Q: How does a binder cover a largely helical surface where acidic and basic side chains lie among exposed hydrophobic ones? That is the problem posed by this site on a DUF1311 domain-containing protein from Alphaproteobacteria.

The target sequence is: MVECLKARTAQWDQRMTTAYQQALKDAVPLQGEQLRAAQRSWIQYRDANCLYYGLGEGTIARLDAGECMRSMTEARARELEGLGRQ

The starting minibinder, 87 residues long, is: MSEAEKLKELMEKLKELLARLEKMVEDGDYSEEAKEVAEELYEVAKAYQNLSVNSKAADPFYDEYRKLSYSIVPALVKLKAGIEESQ

The predicted pose of the binder on its target:
């Protein structure tokens, strides 16, 4: 279960990175600076948020942290892909 | 020391501490030493993140940190789970 979540997260990370690079290519210079800053902030937020779940009680905490990593990475990938439709 | 030099130093410490913690957890080592490594890993990761979010000097390190960061939370949580199961 946890290993499956890790594999799914890696797939979404690749998709996120592809969309991120495309959005950087499409951005004017000041937008590009802000997108890079936003992505650095997003990683910090994801890690803090998912650590919160991992520090819960019981064996479910590992699953909750893993699902947090997977779901947040999916959401970010889809958000970045949405920038390309504009 | 420049922001880029600080980020590089923190990144190298992160890689070292993460590798140590992952090995300890793999070996079932849930000692006080493992807890100290985990605490230092967490603090170094916070220091890296706090510096990087407001610094363009972090841009060359982005890909390496992104890949590394997927392992930090799981390693910390796996240590915690191992300690709880060993009690």

A: It has to bury the greasy patches while giving partners to the polar groups it takes out of water. All structures and outcomes here come from computation, with nothing measured experimentally. Each variant carries replacements in the binder and is compared with the parent, the best design so far.

Q: What does Tyr65Val/Tyr70Trp do?

A: Binder Tyr65 rests on target Ile43, while Tyr70 touches target Thr9 and Met69 and hydrogen-bonds to Asp13 and Arg46. Predicted binding is greatly reduced. Val65 has no steady contact and Trp70 only grazes the surface, so either a shortened reach or an ill-fitting ring could be responsible.

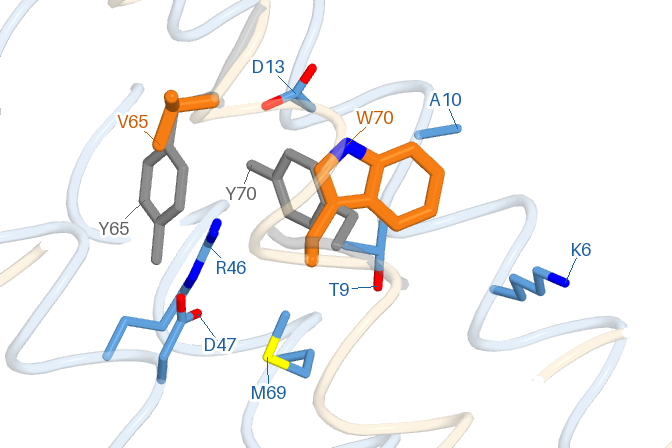
Tyr65Val/Tyr70Trp near target Asp13, Arg46 and Met69, with old side chains gray, new ones orange and target residues blue. These views use one predicted model apiece and draw its polar contacts as dashes; the text follows the consensus of the predictions, so the two can differ.

Q: And Gln49Lys/Tyr62His?

A: Binder Gln49 lies against target Gln44 and hydrogen-bonds to Asp47. Tyr62 nestles against target Tyr20, Gln39 and Ile43, hydrogen-bonding to Gln39. This pair sharply reduces predicted binding. Lys49 keeps Gln44 but loses Asp47, His62 touches only Gln39, and binder Tyr70 loses its hydrogen bonds. The smaller histidine probably covers its patch poorly.

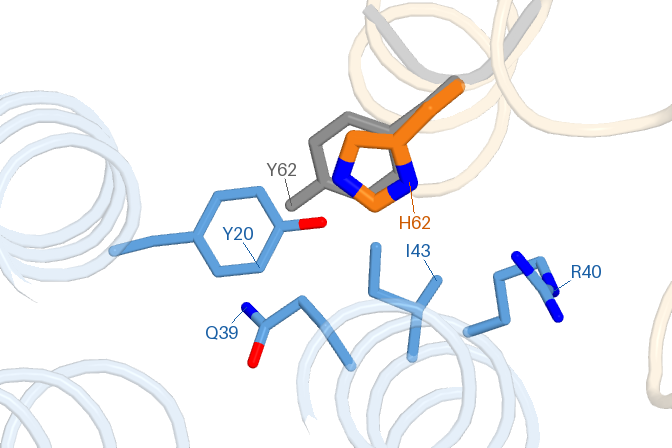
Tyr62His beside target Tyr20, Gln39 and Ile43.

Q: How does Val53Tyr/Ala81Leu fare?

A: Val53, in the binder's second helix, touches target Gln44; Ala81, in the third, has no steady partner. Predicted binding is reduced. Tyr53 exchanges that contact for a backbone hydrogen bond with target Arg40, and Leu81 reaches target Arg62. The added bulk may fit badly, though the contacts offer no clear cause.

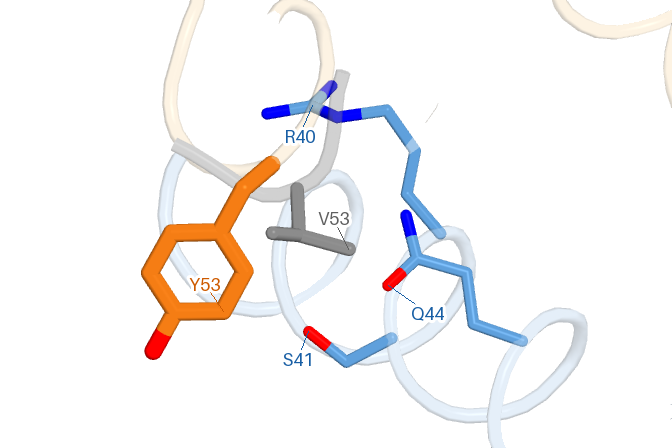
Val53Tyr with target Arg40, Ser41 and Gln44.

Q: What about Gln49Lys/Tyr62Phe?

A: The outgoing side chains hydrogen-bond to target Asp47 and Gln39, respectively. Predicted binding is greatly reduced. Phe62 still covers target Tyr20, Gln39 and Ile43 and adds Arg40, but both of those bonds are gone. The tyrosine hydroxyl may matter, although its effect cannot be separated from that of Lys49.

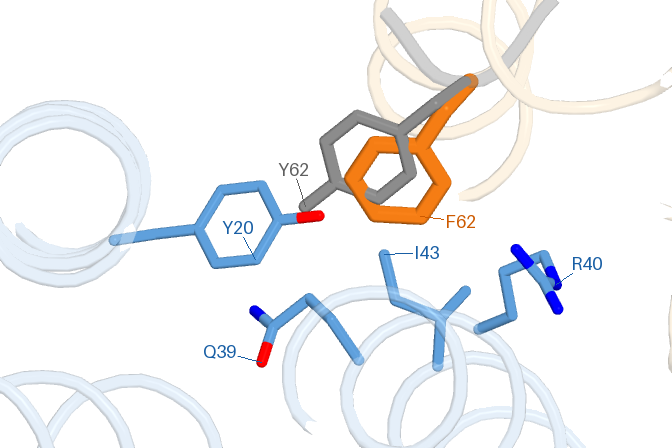
Tyr62Phe among target Tyr20, Gln39, Arg40 and Ile43.

Q: What happens with Tyr62Asn/Ser69Lys?

A: Binder Tyr62 covers the patch around target Gln39, and Ser69 hydrogen-bonds to target Arg46. Predicted binding is heavily reduced, and the binder cannot be placed reliably. Losing a ring while forcing a long side chain into a serine's space plausibly disrupts the fit.

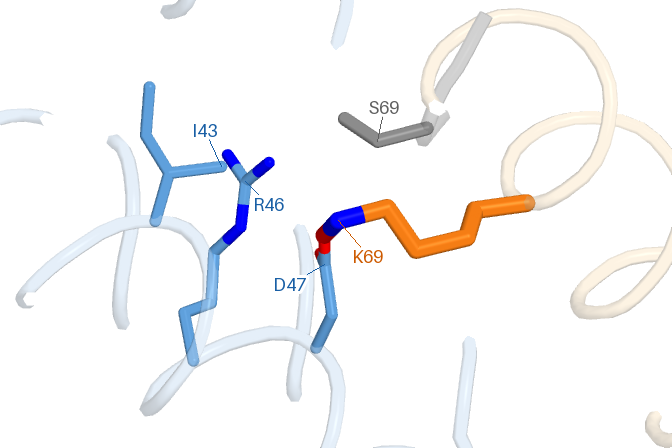
Ser69Lys with target Ile43, Arg46 and Asp47.

Q: And Gln49Ala/Tyr62Glu?

A: In the parent, Gln49 meets target Gln44 and Asp47, and Tyr62 meets target Tyr20, Gln39 and Ile43. The variant has much reduced predicted binding. Ala49 retains only Gln44. Glu62 hydrogen-bonds to Tyr20 and pairs with target Arg40, while binder Asp59 loses its own bridge to that arginine. New polar contacts seem a poor substitute for the tyrosine.

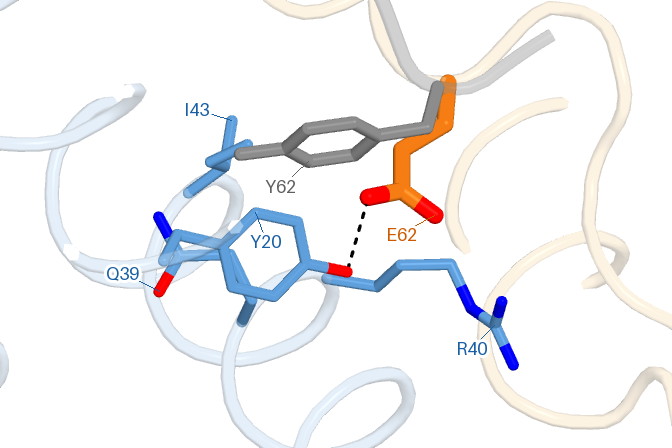
Tyr62Glu beside target Tyr20, Gln39 and Arg40.

Q: What comes of Gln49Arg/Arg66Glu?

A: Binder Gln49 bonds to target Asp47; Arg66 forms a salt bridge with target Asp13, hydrogen-bonds to Thr17 and touches Ile43. Predicted binding is reduced by a wide margin. Arg49 holds only target Gln44. Glu66 pairs with target Arg46 but also sits near Asp13, where repulsion between like charges probably contributes.

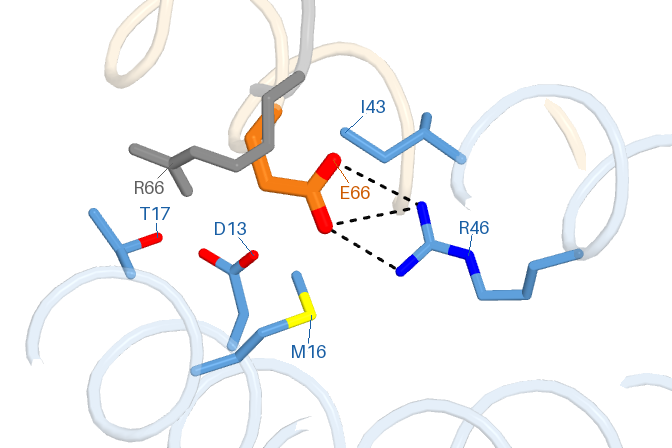
Arg66Glu near target Asp13, Thr17 and Arg46.

Q: How about Gln49Asp/Lys56Pro?

A: Besides Gln49's bond to target Asp47, this involves Lys56's salt bridge with target Glu33. Predicted binding is essentially unchanged. Asp49 lies against target Gln44 with a backbone hydrogen bond, and Pro56 skims target Arg40. Both original interactions look dispensable, which casts more suspicion on the earlier replacements at binder positions 62 and 66.

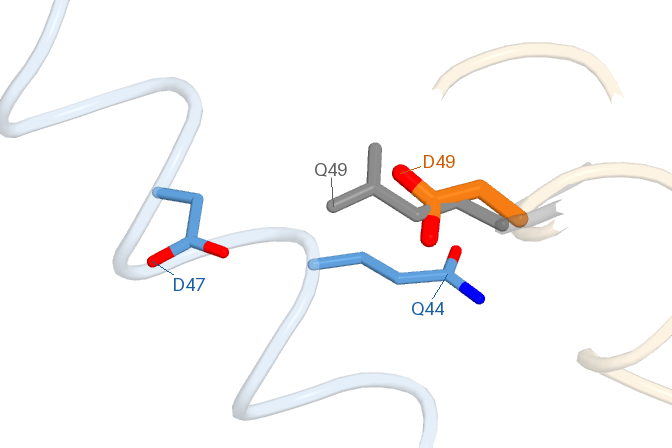
Gln49Asp with target Gln44 and Asp47.

Q: What does Ser55Thr/Lys80Arg do?

A: Ser55, in a binder loop, brushes target Arg40. Lys80 lies across target Gly54 and Leu55 and bonds to the Gly56 backbone. The pair reduces predicted binding. Thr55 gains a backbone hydrogen bond with Arg40; Arg80 adds one to the Leu55 backbone but leaves Gly54. The extra bonds may not repay the altered packing.

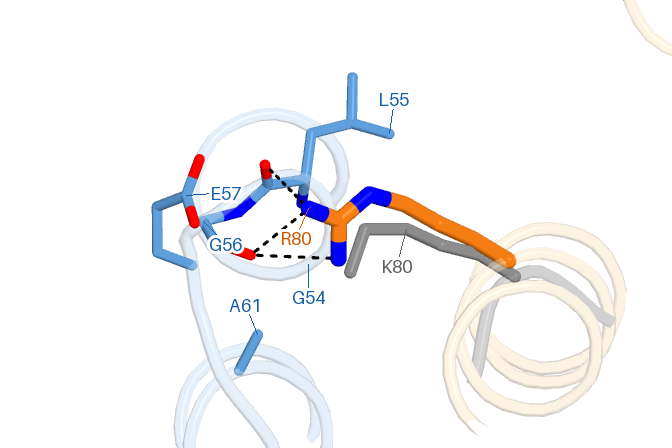
Lys80Arg beside target Gly54, Leu55 and Gly56.

Q: And Ser55Asp/Ser69Ile?

A: Binder Ser55 lightly touches target Arg40, and Ser69 bonds to target Arg46. Predicted binding is severely reduced, with no dependable arrangement of the complex. A branched side chain at 69 may crowd the interface, but there are no reliable contacts to confirm it.

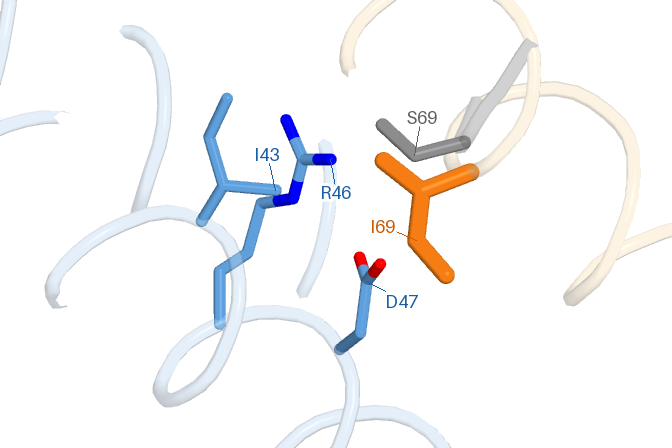
Ser69Ile, overlaid on the parent's pose, with target Ile43, Arg46 and Asp47.

Q: What about Gln49Phe/Lys78Trp?

A: Binder Gln49 contacts target Gln44 and Asp47, while Lys78 lies against target Arg62, another positive charge. Here predicted binding is reduced. Phe49 touches target Ser41 and Gln44, Trp78 leans on Arg62, and binder Val73 loses target Leu51. Two large rings may disturb the fit enough to outweigh any relief of repulsion.

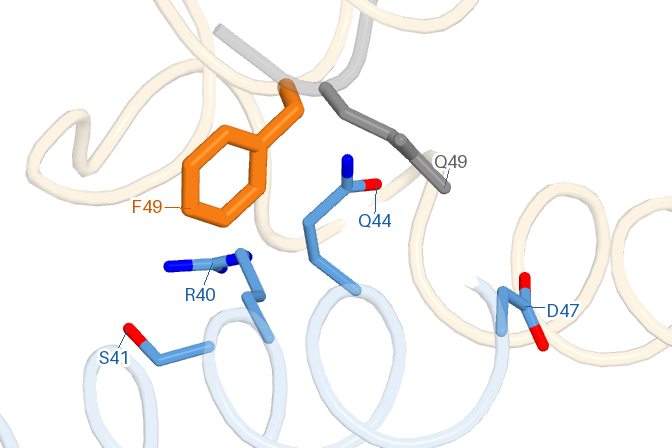
Gln49Phe near target Ser41, Gln44 and Asp47.

Q: How does Val53Ser/Ser55Trp turn out?

A: Binder Val53 rests on target Gln44, and Ser55 just reaches target Arg40. Predicted binding is reduced. Ser53 only grazes Arg40, Trp55 makes a backbone hydrogen bond with it, and binder Lys56 loses its salt bridge. Giving up the valine's compact packing is one plausible cost.

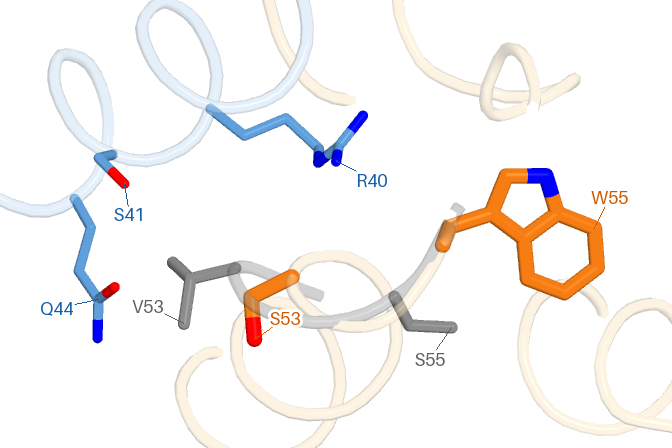
Val53Ser/Ser55Trp with target Arg40, Ser41 and Gln44.

Q: And Tyr62Ala/Ser69Asp?

A: Binder Tyr62 covers target Tyr20, Gln39 and Ile43; Ser69 bonds to target Arg46. Predicted binding is greatly reduced, and no trustworthy placement emerges. Alanine presumably leaves the patch bare, while aspartate could be repelled by target Asp47 despite the neighbouring arginine.

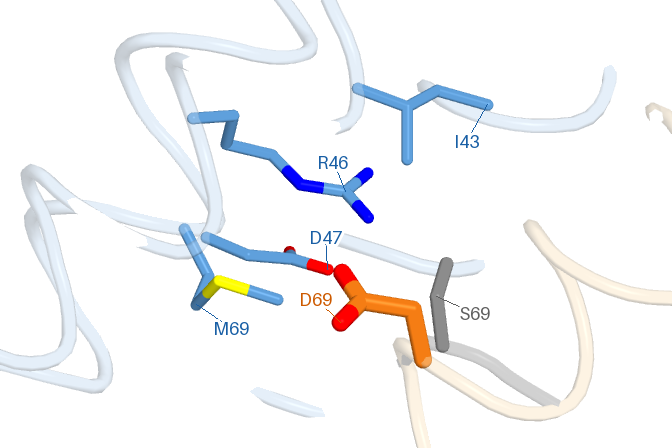
Ser69Asp, overlaid on the parent's pose, near target Arg46 and Asp47.

Q: What happens with Ala45Lys/Lys78Ala?

A: Ala45, in the binder's second helix, has no steady contact, and Lys78 sits against target Arg62. Predicted binding is improved, making this variant the parent. Lys45 forms a salt bridge with target Asp47, while Ala78 hardly meets Arg62. Adding an attraction and removing a repulsion could each help; neither is tested alone.

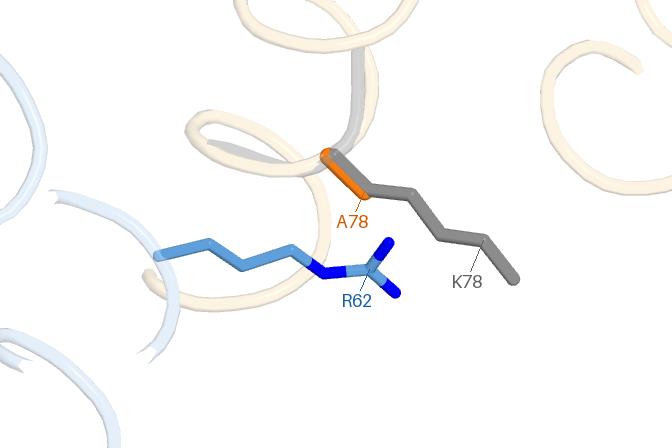
Lys78Ala beside target Arg62.

Q: What does Val53Ile/Ala78Leu do?

A: Binder Val53 now touches target Ser41 and makes a backbone hydrogen bond with Arg40; Ala78 skims target Arg62. The pair strongly reduces predicted binding. Leu78 settles against Arg62, but Ile53 loses the bond and keeps only glancing contacts. Larger side chains may hold the helices apart, though the contacts hardly explain so large a drop.

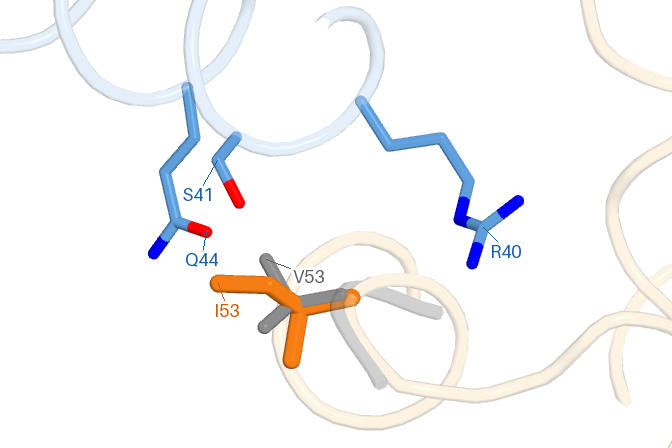
Val53Ile near target Arg40, Ser41 and Gln44.

Q: How about Ser52His/Tyr70Trp?

A: Binder Ser52 has a backbone hydrogen bond with target Arg40; Tyr70 touches target Thr9 and bonds to Asp13 and Arg46. Predicted binding is reduced. His52 keeps the backbone bond, whereas Trp70 trades the tyrosine's partners for target Ala10. As in the earlier Trp70 variant, the larger ring seems to seat poorly.

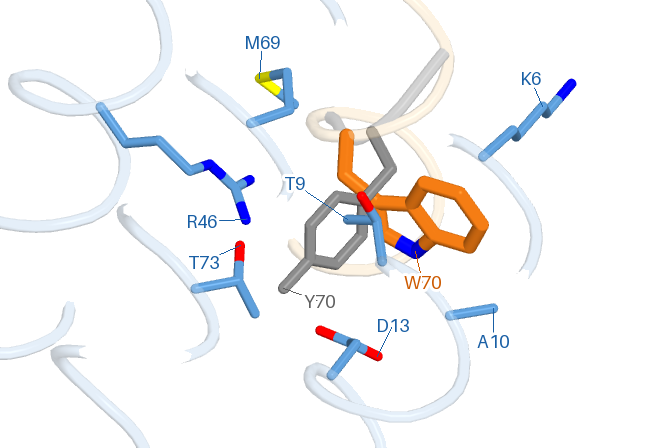
Tyr70Trp among target Thr9, Ala10, Asp13 and Arg46.

Q: And Gln49Asp/Pro74Asp?

A: Binder Gln49 still contacts target Gln44 and Asp47; Pro74, in the third helix, has no steady partner. With this pair predicted binding is improved, and both replacements pass into the parent. Asp74 forms a salt bridge with target Lys6, Asp49 keeps Gln44, and binder Val73 and Val77 gain target Met69 and Ala65, respectively. Since Asp49 appeared earlier in a neutral variant, position 74 is the likelier contributor, through charge pairing or removal of a helix-straining proline.

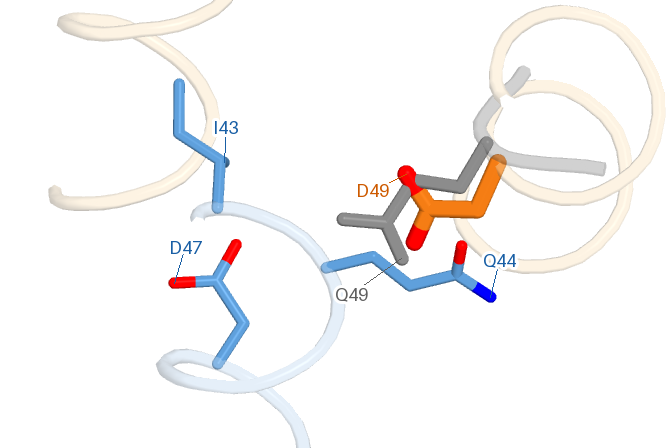
Gln49Asp beside target Ile43, Gln44 and Asp47.

Q: What about Ser52Ala/Tyr70Ile?

A: Binder Ser52 has its backbone bond with target Arg40, and Tyr70 now simply rests on target Thr9 and Met69. Predicted binding is about unchanged, so the parent stays. Ala52 preserves the bond, and Ile70 touches target Asp13 and Met69. In this parent, neither position appears to need a hydroxyl.

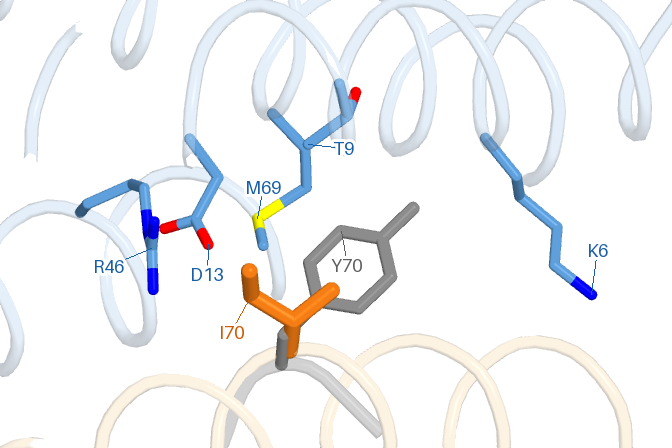
Tyr70Ile with target Thr9, Asp13 and Met69.

Q: Which design is best overall?

A: The one carrying Ala45Lys/Gln49Asp/Pro74Asp/Lys78Ala. Its predicted binding is improved over the start, and its interface is modelled with confidence.

Its sequence is: MSEAEKLKELMEKLKELLARLEKMVEDGDYSEEAKEVAEELYEVKKAYDNLSVNSKAADPFYDEYRKLSYSIVDALVALKAGIEESQ

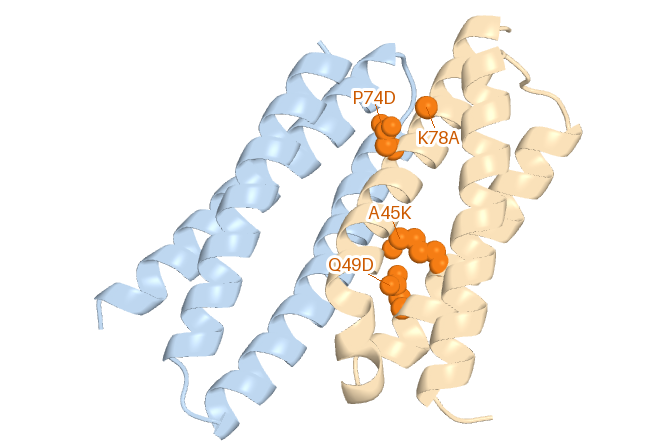
The final complex, with the target pale blue, the binder pale orange and side chains that differ from the start as orange spheres.

Q: So what does this target want from a binder?

A: The predictions favor keeping binder Tyr62 against target Tyr20, Gln39 and Ile43, a small serine at 69 beside target Arg46 and Asp47, and a compact valine at 53. They also favor matched charges: binder Arg66, Lys45 and Asp74 opposite target Asp13, Asp47 and Lys6, respectively, with small, neutral Ala78 near target Arg62. Binder Tyr42, Val73 and Leu76 cover target Leu51, and Asp59 pairs with target Arg40, though no variant tests these.

Binder positions 49, 52 and 56 tolerate some change, and 70 accepts isoleucine. Because every replacement comes paired with another, individual lessons remain inferences, but the predictions favor avoiding tryptophan at 70, extra bulk at 53, 69 or 78, and charges that face their own kind.